The target is the CRISPR type III-B/RAMP module-associated protein Cmr5, from Eubacteriales.

Target sequence: MLTSNDEKIRFIHEYFSKHIKNKEKFKYVEDIPFMIRNNGLFNTLMYLRDKGKEESIFVMFSNYYEIISQSDNLLIDIFNMHKELNRDYLIYTHEFYEFACQLKIYFRTI

Starting nanobody, numbered sequentially along the chain: QVQLVESGGGLVQPGRSLRLSCAASGYTSDIYSMAWYRQAPGKQRELVASIRDDGSTKYADSVKGRFTISRDNGKNTVYLQMNSLKPEDTAVYYCNVNYGLYWGQGTQVTVSS

All structures and binding outcomes described here were predicted by computation, and none was measured.

## Mutant 1: Arg52Val

Arg52Val, in the nanobody's CDR2, underperformed the starting design by a wide margin in silico. Arg52 had lain against the target's Glu66 and formed a salt bridge with it, whereas the valine mutant could not be placed on the target with confidence. In this parent, a short, uncharged side chain apparently could not make up for the lost charge pair.

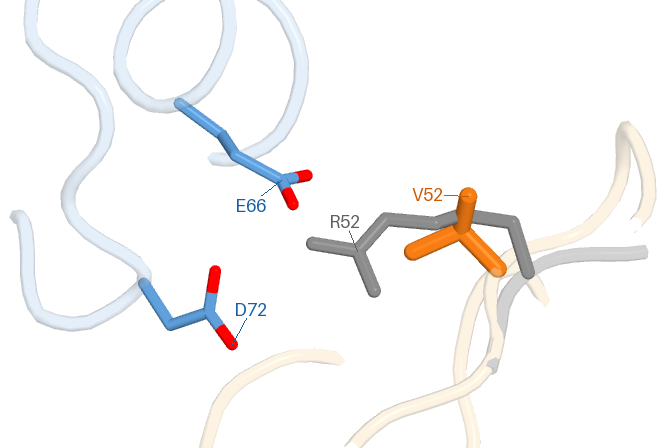
Arg52Val laid onto the parent's pose near Glu66 and Asp72, with the old side chain gray, the new one orange and target residues blue. Throughout, dashed lines are the polar contacts of just the one model drawn; the description keeps to bonds found in a majority of the models.

## Mutant 2: Tyr32Phe and Ser33Arg

Two CDR1 mutations, Tyr32Phe and Ser33Arg, together gave a far better predicted binder. Tyr32 had packed against the target's His19 and Val59; phenylalanine, which lacks the hydroxyl, kept these contacts and added Tyr15 and Asn63. Ser33 had made no lasting contact, but arginine reached the target's Asp72 and formed a salt bridge.

Elsewhere in the nanobody, Lys58 gave up its own bridge to Asp72, framework Tyr37 moved its hydrogen bond from the target's Asn73 to Asp72, and Asp53 and Asp54 settled against the target's His19. Both the ring packing and the new charge pair may have helped, but neither mutation was tested alone. The double mutant became the parent.

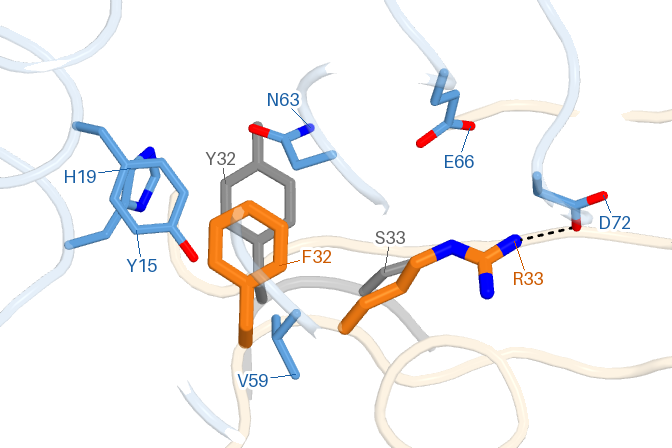
Tyr32Phe and Ser33Arg with target residues Tyr15, His19, Val59, Asn63, Glu66 and Asp72.

## Mutant 3: Ser29Gly

With Ser29Gly in CDR1, the nanobody was a much poorer predicted binder than the parent. Serine had hydrogen-bonded to the target's Lys25, while glycine held no steady contact. The nanobody's Asp54 also stopped packing on the target's His19. New interactions elsewhere, including a salt bridge from the nanobody's Arg33 to the target's Glu66, did not compensate, suggesting that the small hydroxyl was a useful anchor.

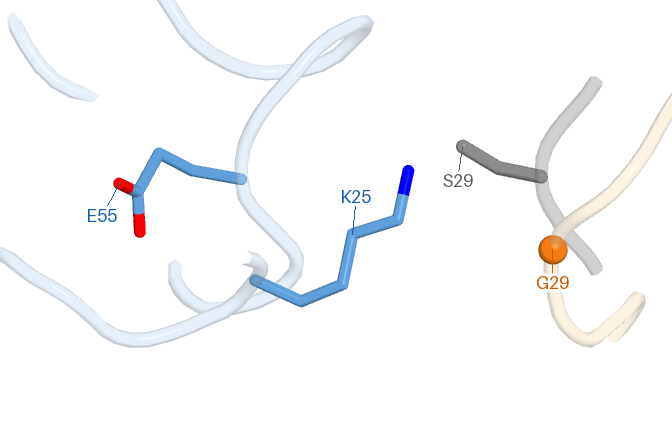
Ser29Gly with target residues Lys25 and Glu55.

## Mutant 4: Ser29Gln and Tyr99Lys

Combining Ser29Gln in CDR1 with Tyr99Lys in CDR3 made the design underperform badly in silico. In the parent, Ser29 bonded to the target's Lys25, and Tyr99 lay across the target's Val59, Ser62, Asn63 and Asp72 while hydrogen-bonding to Asn63 and Glu66. No reliable binding mode emerged for the mutant. Losing so well-connected a ring was a plausible cause, although the two mutations could not be separated.

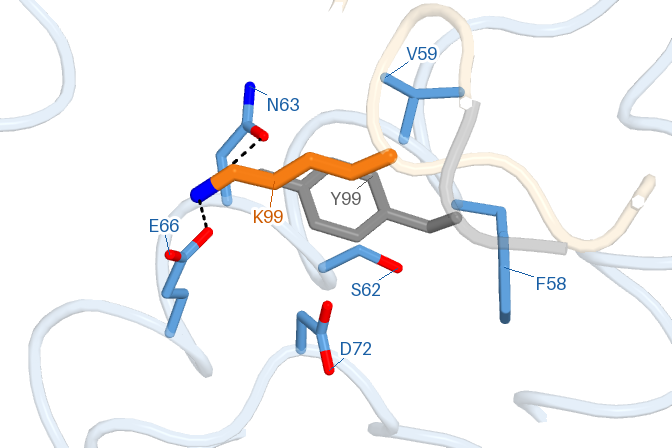
Tyr99Lys with target residues Phe58, Val59, Ser62, Asn63, Glu66 and Asp72.

## Mutant 5: Tyr99His

Tyr99His produced a far poorer predicted binder. Histidine stayed in the same patch of the target and kept the hydrogen bond to Glu66, but it lost tyrosine's packing on Val59 and its bond to Asn63. The nanobody's Arg33 also lost its bridge to the target's Asp72, and Asp53 let go of the target's His19. CDR1 gained contacts, including a bridge from Asp30 to the target's Lys21, without offsetting the losses. The smaller, more polar ring probably could not span the site as tyrosine had.

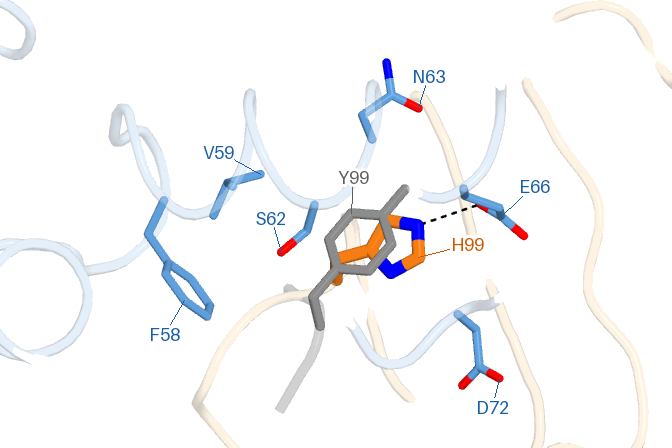
Tyr99His with target residues Phe58, Val59, Ser62, Asn63, Glu66 and Asp72.

## Mutant 6: Asp54Asn

The CDR2 mutant Asp54Asn underperformed the parent in silico. Aspartate had formed a salt bridge with the target's Lys18 and rested against His19. Asparagine maintained neither interaction, and the neighboring Asp53 lost its packing on that histidine too. Because aspartate and asparagine are nearly the same size, the comparison pointed to the negative charge as the useful feature.

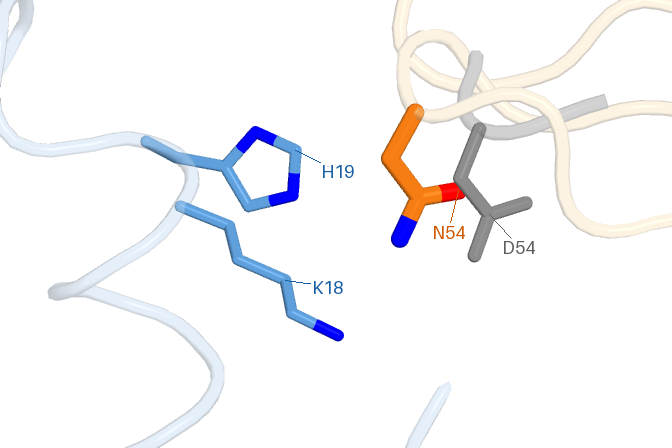
Asp54Asn with target residues Lys18 and His19.

## Mutant 7: Ser29Asp

A much poorer predicted binder resulted from Ser29Asp. The aspartate touched the target's Lys25 but formed no salt bridge, and it replaced serine's hydrogen bond to that lysine with one to the target's Ser56. The nanobody's Asp54 again lost its packing on the target's His19. Opposite charges need suitable geometry to pair, and, taken with the glycine result, this suggested that the site suited a small, neutral hydroxyl.

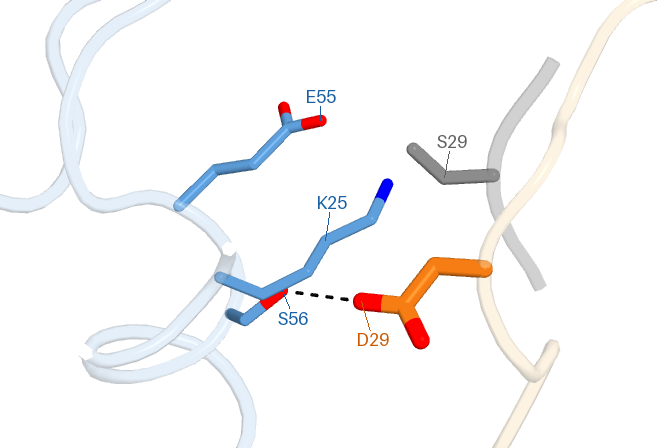
Ser29Asp with target residues Lys25, Glu55 and Ser56.

## Mutant 8: Arg52Leu

In silico, Arg52Leu outperformed the parent. Leucine gave up arginine's salt bridge to the target's Glu66 and only grazed Asn63. However, the nanobody's Arg33 now paired with Glu66 as well as Asp72, so removing one arginine may have let another serve both acidic residues.

Valine at this position had been tested before Arg33 was present to take over, which could explain its very different result, though the two side chains also differ in shape. Arg52Leu was carried forward into the new parent.

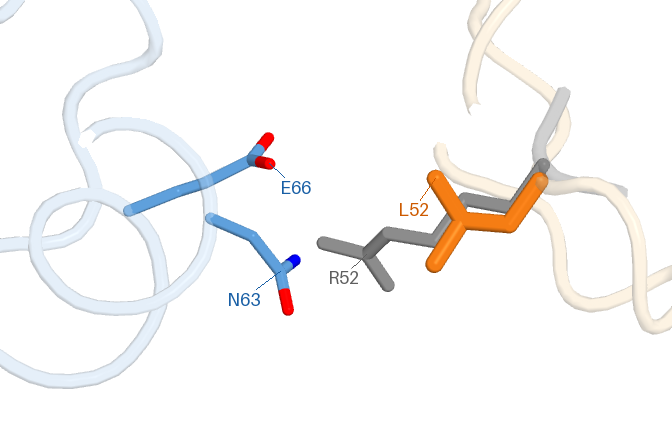
Arg52Leu with target residues Asn63 and Glu66.

## Mutant 9: Tyr99Arg

Tyr99Arg underperformed the new parent severely in silico. Tyrosine had packed over the target surface from Val59 to Asp72 and hydrogen-bonded to Asn63 and Glu66; with arginine, the prediction settled on no dependable complex. A positive charge might seem to suit the nearby acidic residues, but the lysine, histidine and arginine mutants together suggested that this site depended on tyrosine's broad ring and hydroxyl.

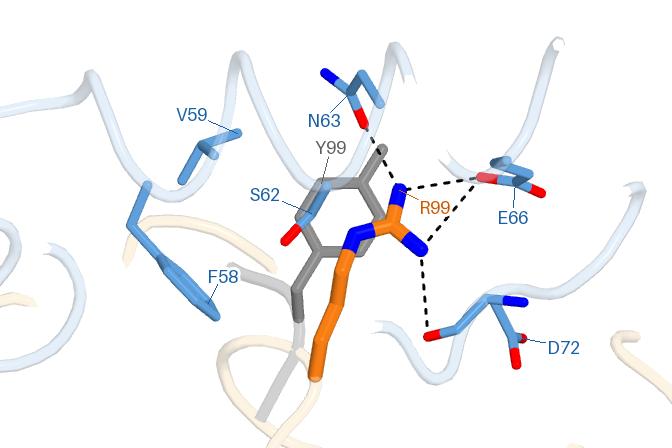
Tyr99Arg with target residues Phe58, Val59, Ser62, Asn63, Glu66 and Asp72.

## Mutant 10: Tyr27Ser

The CDR1 mutation Tyr27Ser left the nanobody a far poorer predicted binder. Tyr27 had both packed against the target's Glu55 and hydrogen-bonded to it. Serine made no stable contact, the nanobody shifted on the target, and Leu101 and Tyr102 in CDR3 lost their hold on the same glutamate. Serine retains a hydroxyl, so what was missing was probably the ring's reach and packing surface.

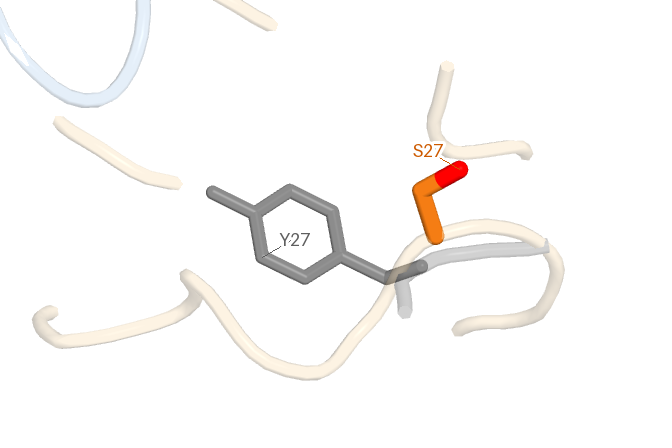
Tyr27Ser with the parent laid onto the mutant's pose, where no target residue is close enough to be drawn.

## Mutant 11: Asn98Glu

Asn98Glu, in CDR3, was a poorer predicted binder than the parent. Glutamate packed on the target's Val59 just as asparagine had, so the local contact did not explain the result. The losses lay elsewhere: the nanobody's Tyr27 no longer bonded to the target's Glu55, and Asp53 and Asp54 no longer packed on its His19. A longer, negative side chain near Glu55 may have disturbed the fit.

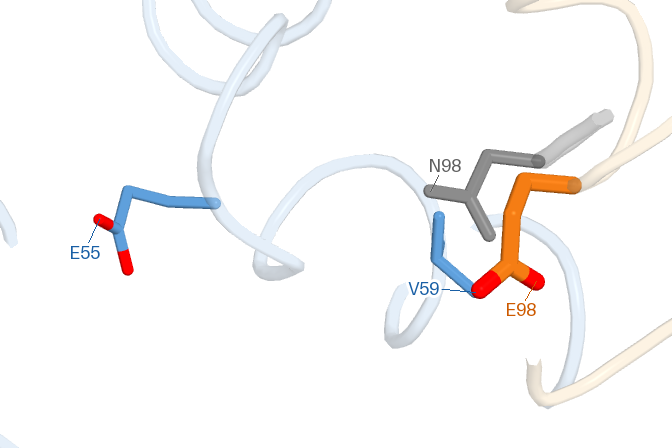
Asn98Glu with target residues Glu55 and Val59.

## Mutant 12: Lys58Gly

Lys58Gly, at the end of CDR2, underperformed heavily in silico. The lysine had formed a salt bridge with the target's Glu66, and without it the nanobody's position on the target became uncertain. Arg33 was apparently not enough to hold this acidic patch alone, although glycine may also have loosened the nanobody's backbone.

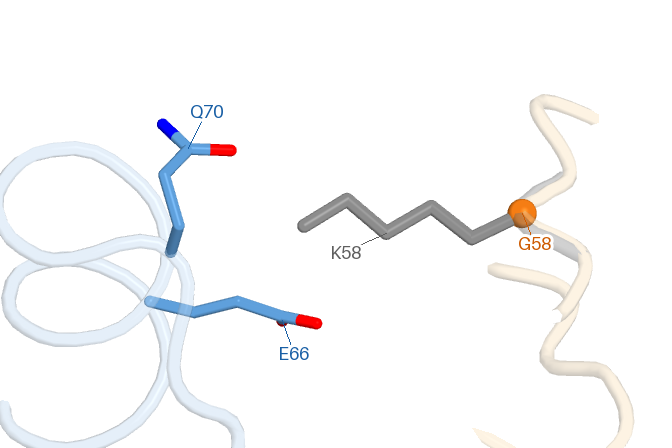
Lys58Gly laid onto the parent's pose near target residues Glu66 and Gln70.

## Mutant 13: Asn98Gly

The Asn98Gly mutant was a much poorer predicted binder. Asparagine's packing on the target's Val59 disappeared, the binding position changed, and the nanobody's Tyr27, Leu101 and Tyr102 all lost interactions with the target's Glu55. Since both glycine and glutamate disturbed contacts beyond position 98, the compact, neutral asparagine probably helped set the shape and placement of CDR3.

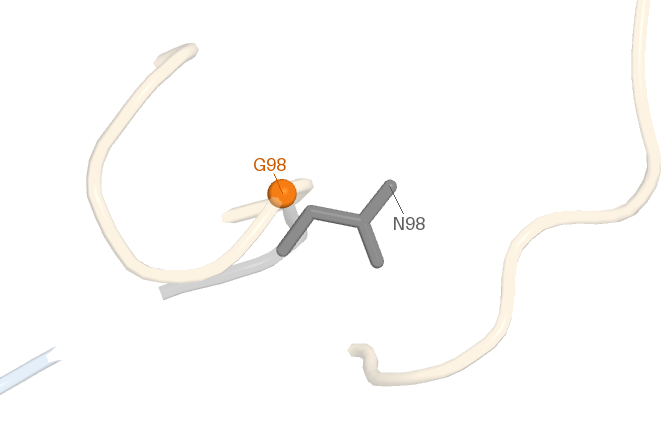
Asn98Gly with the parent laid onto the mutant's pose, with no target residue near enough to be drawn.

## Mutant 14: Asp53Gly

With Asp53Gly in CDR2, the design underperformed the parent in silico. Aspartate had packed against the target's His19 and hydrogen-bonded to it, while glycine offered no persistent contact. A carboxylate is a good partner for a histidine ring's NH, and losing this local interaction was the simplest explanation.

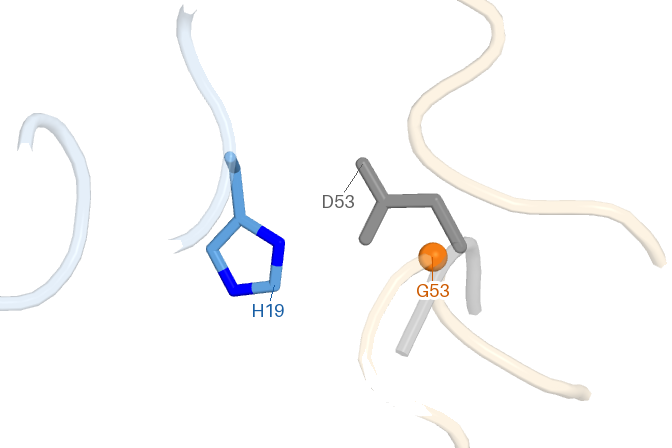
Asp53Gly with target residue His19.

## Mutant 15: Asp53Gln and Tyr102Asn

Asp53Gln in CDR2, paired with Tyr102Asn in CDR3, gave a poorer predicted binder. Glutamine merely brushed the target's His19, where aspartate had packed and bonded, and asparagine did not maintain tyrosine's hydrogen bond to the target's Glu55. The nanobody's Tyr27 and Leu101 also lost interactions with Glu55, and Tyr99 stopped packing on the target's Glu66. Both replacements were polar but probably had the wrong reach, and either could have caused the decline.

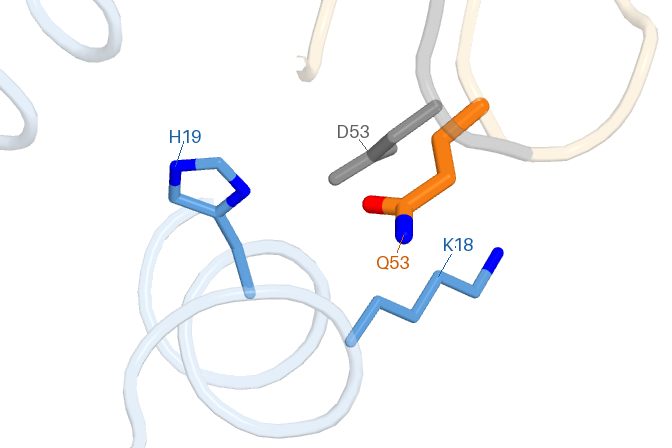
Asp53Gln with target residues Lys18 and His19.

## Mutant 16: Leu101Phe

Leu101Phe, in CDR3, performed about as well as the parent in silico. Leucine had packed against the target's Arg49, Glu55 and Phe58; phenylalanine kept Arg49 and Phe58 and exchanged Glu55 for Leu75. The nanobody's Leu52 gained contact with the target's His19, while Tyr27 and Tyr102 lost their hydrogen bonds to Glu55. Gains and losses seemed to cancel, and the parent was retained.

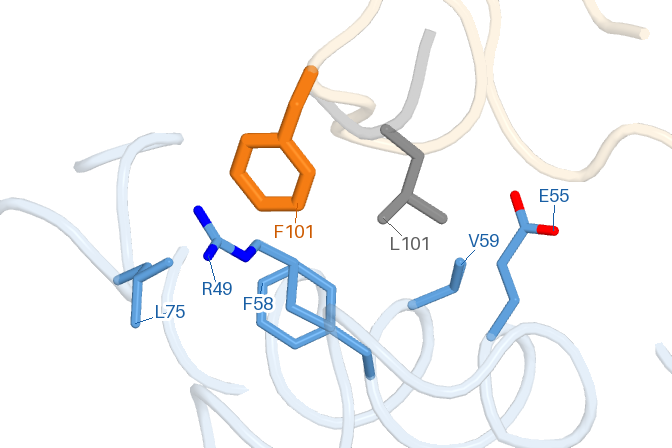
Leu101Phe with target residues Arg49, Glu55, Phe58, Val59 and Leu75.

## The resulting design

The best design was mutant 8, carrying Tyr32Phe, Ser33Arg and Arg52Leu. It was a far better predicted binder than the starting nanobody, and its interface was modelled with confidence.

Final sequence: QVQLVESGGGLVQPGRSLRLSCAASGYTSDIFRMAWYRQAPGKQRELVASILDDGSTKYADSVKGRFTISRDNGKNTVYLQMNSLKPEDTAVYYCNVNYGLYWGQGTQVTVSS

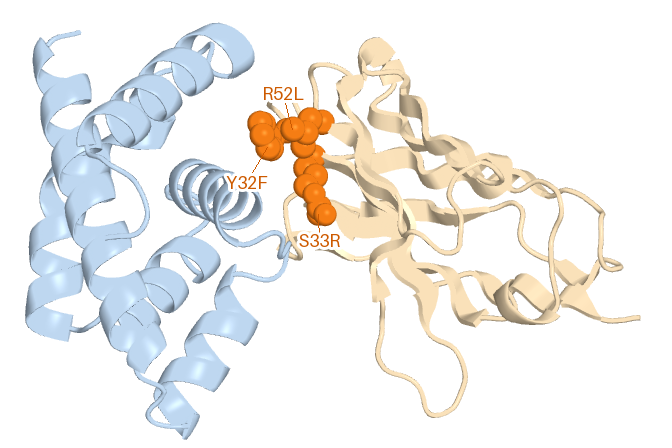
The whole final complex, with the target pale blue, the nanobody pale orange and the side chains that differ from the start as orange spheres.

## What the target wants from a binder

At the center of the interface, the predictions favored aromatic side chains against the target's helices. The nanobody's Tyr99 combined packing with hydrogen bonds to the target's Asn63 and Glu66, and no replacement tried came close. Phe32 covered the target's Tyr15, His19, Val59 and Asn63, though its benefit was never separated from that of Arg33.

Around this center, they favored well-placed complementary charges. The nanobody's Arg33 and Lys58 served the target's acidic Glu66 and Asp72, with Tyr37 also bonding to Asp72. Once Arg33 was present, leucine was preferred to another arginine at position 52. The target's Lys18 and His19 were best met by aspartates at nanobody positions 53 and 54.

Near the target's Lys25 and Glu55, the preferred nanobody residues were a small serine at 29, a long-reaching tyrosine at 27 and a compact, neutral asparagine at 98. Tyr102 also bonded to Glu55, but was never changed alone. Position 101 accepted either leucine or phenylalanine.

The predictions argued against glycine at positions 29, 53, 58 and 98, against replacing Tyr27 with a small residue or Tyr99 with a small ring or a basic side chain, and against neutralizing Asp54. They also discouraged adding a charge merely because an opposite one lay nearby, as at positions 29 and 99.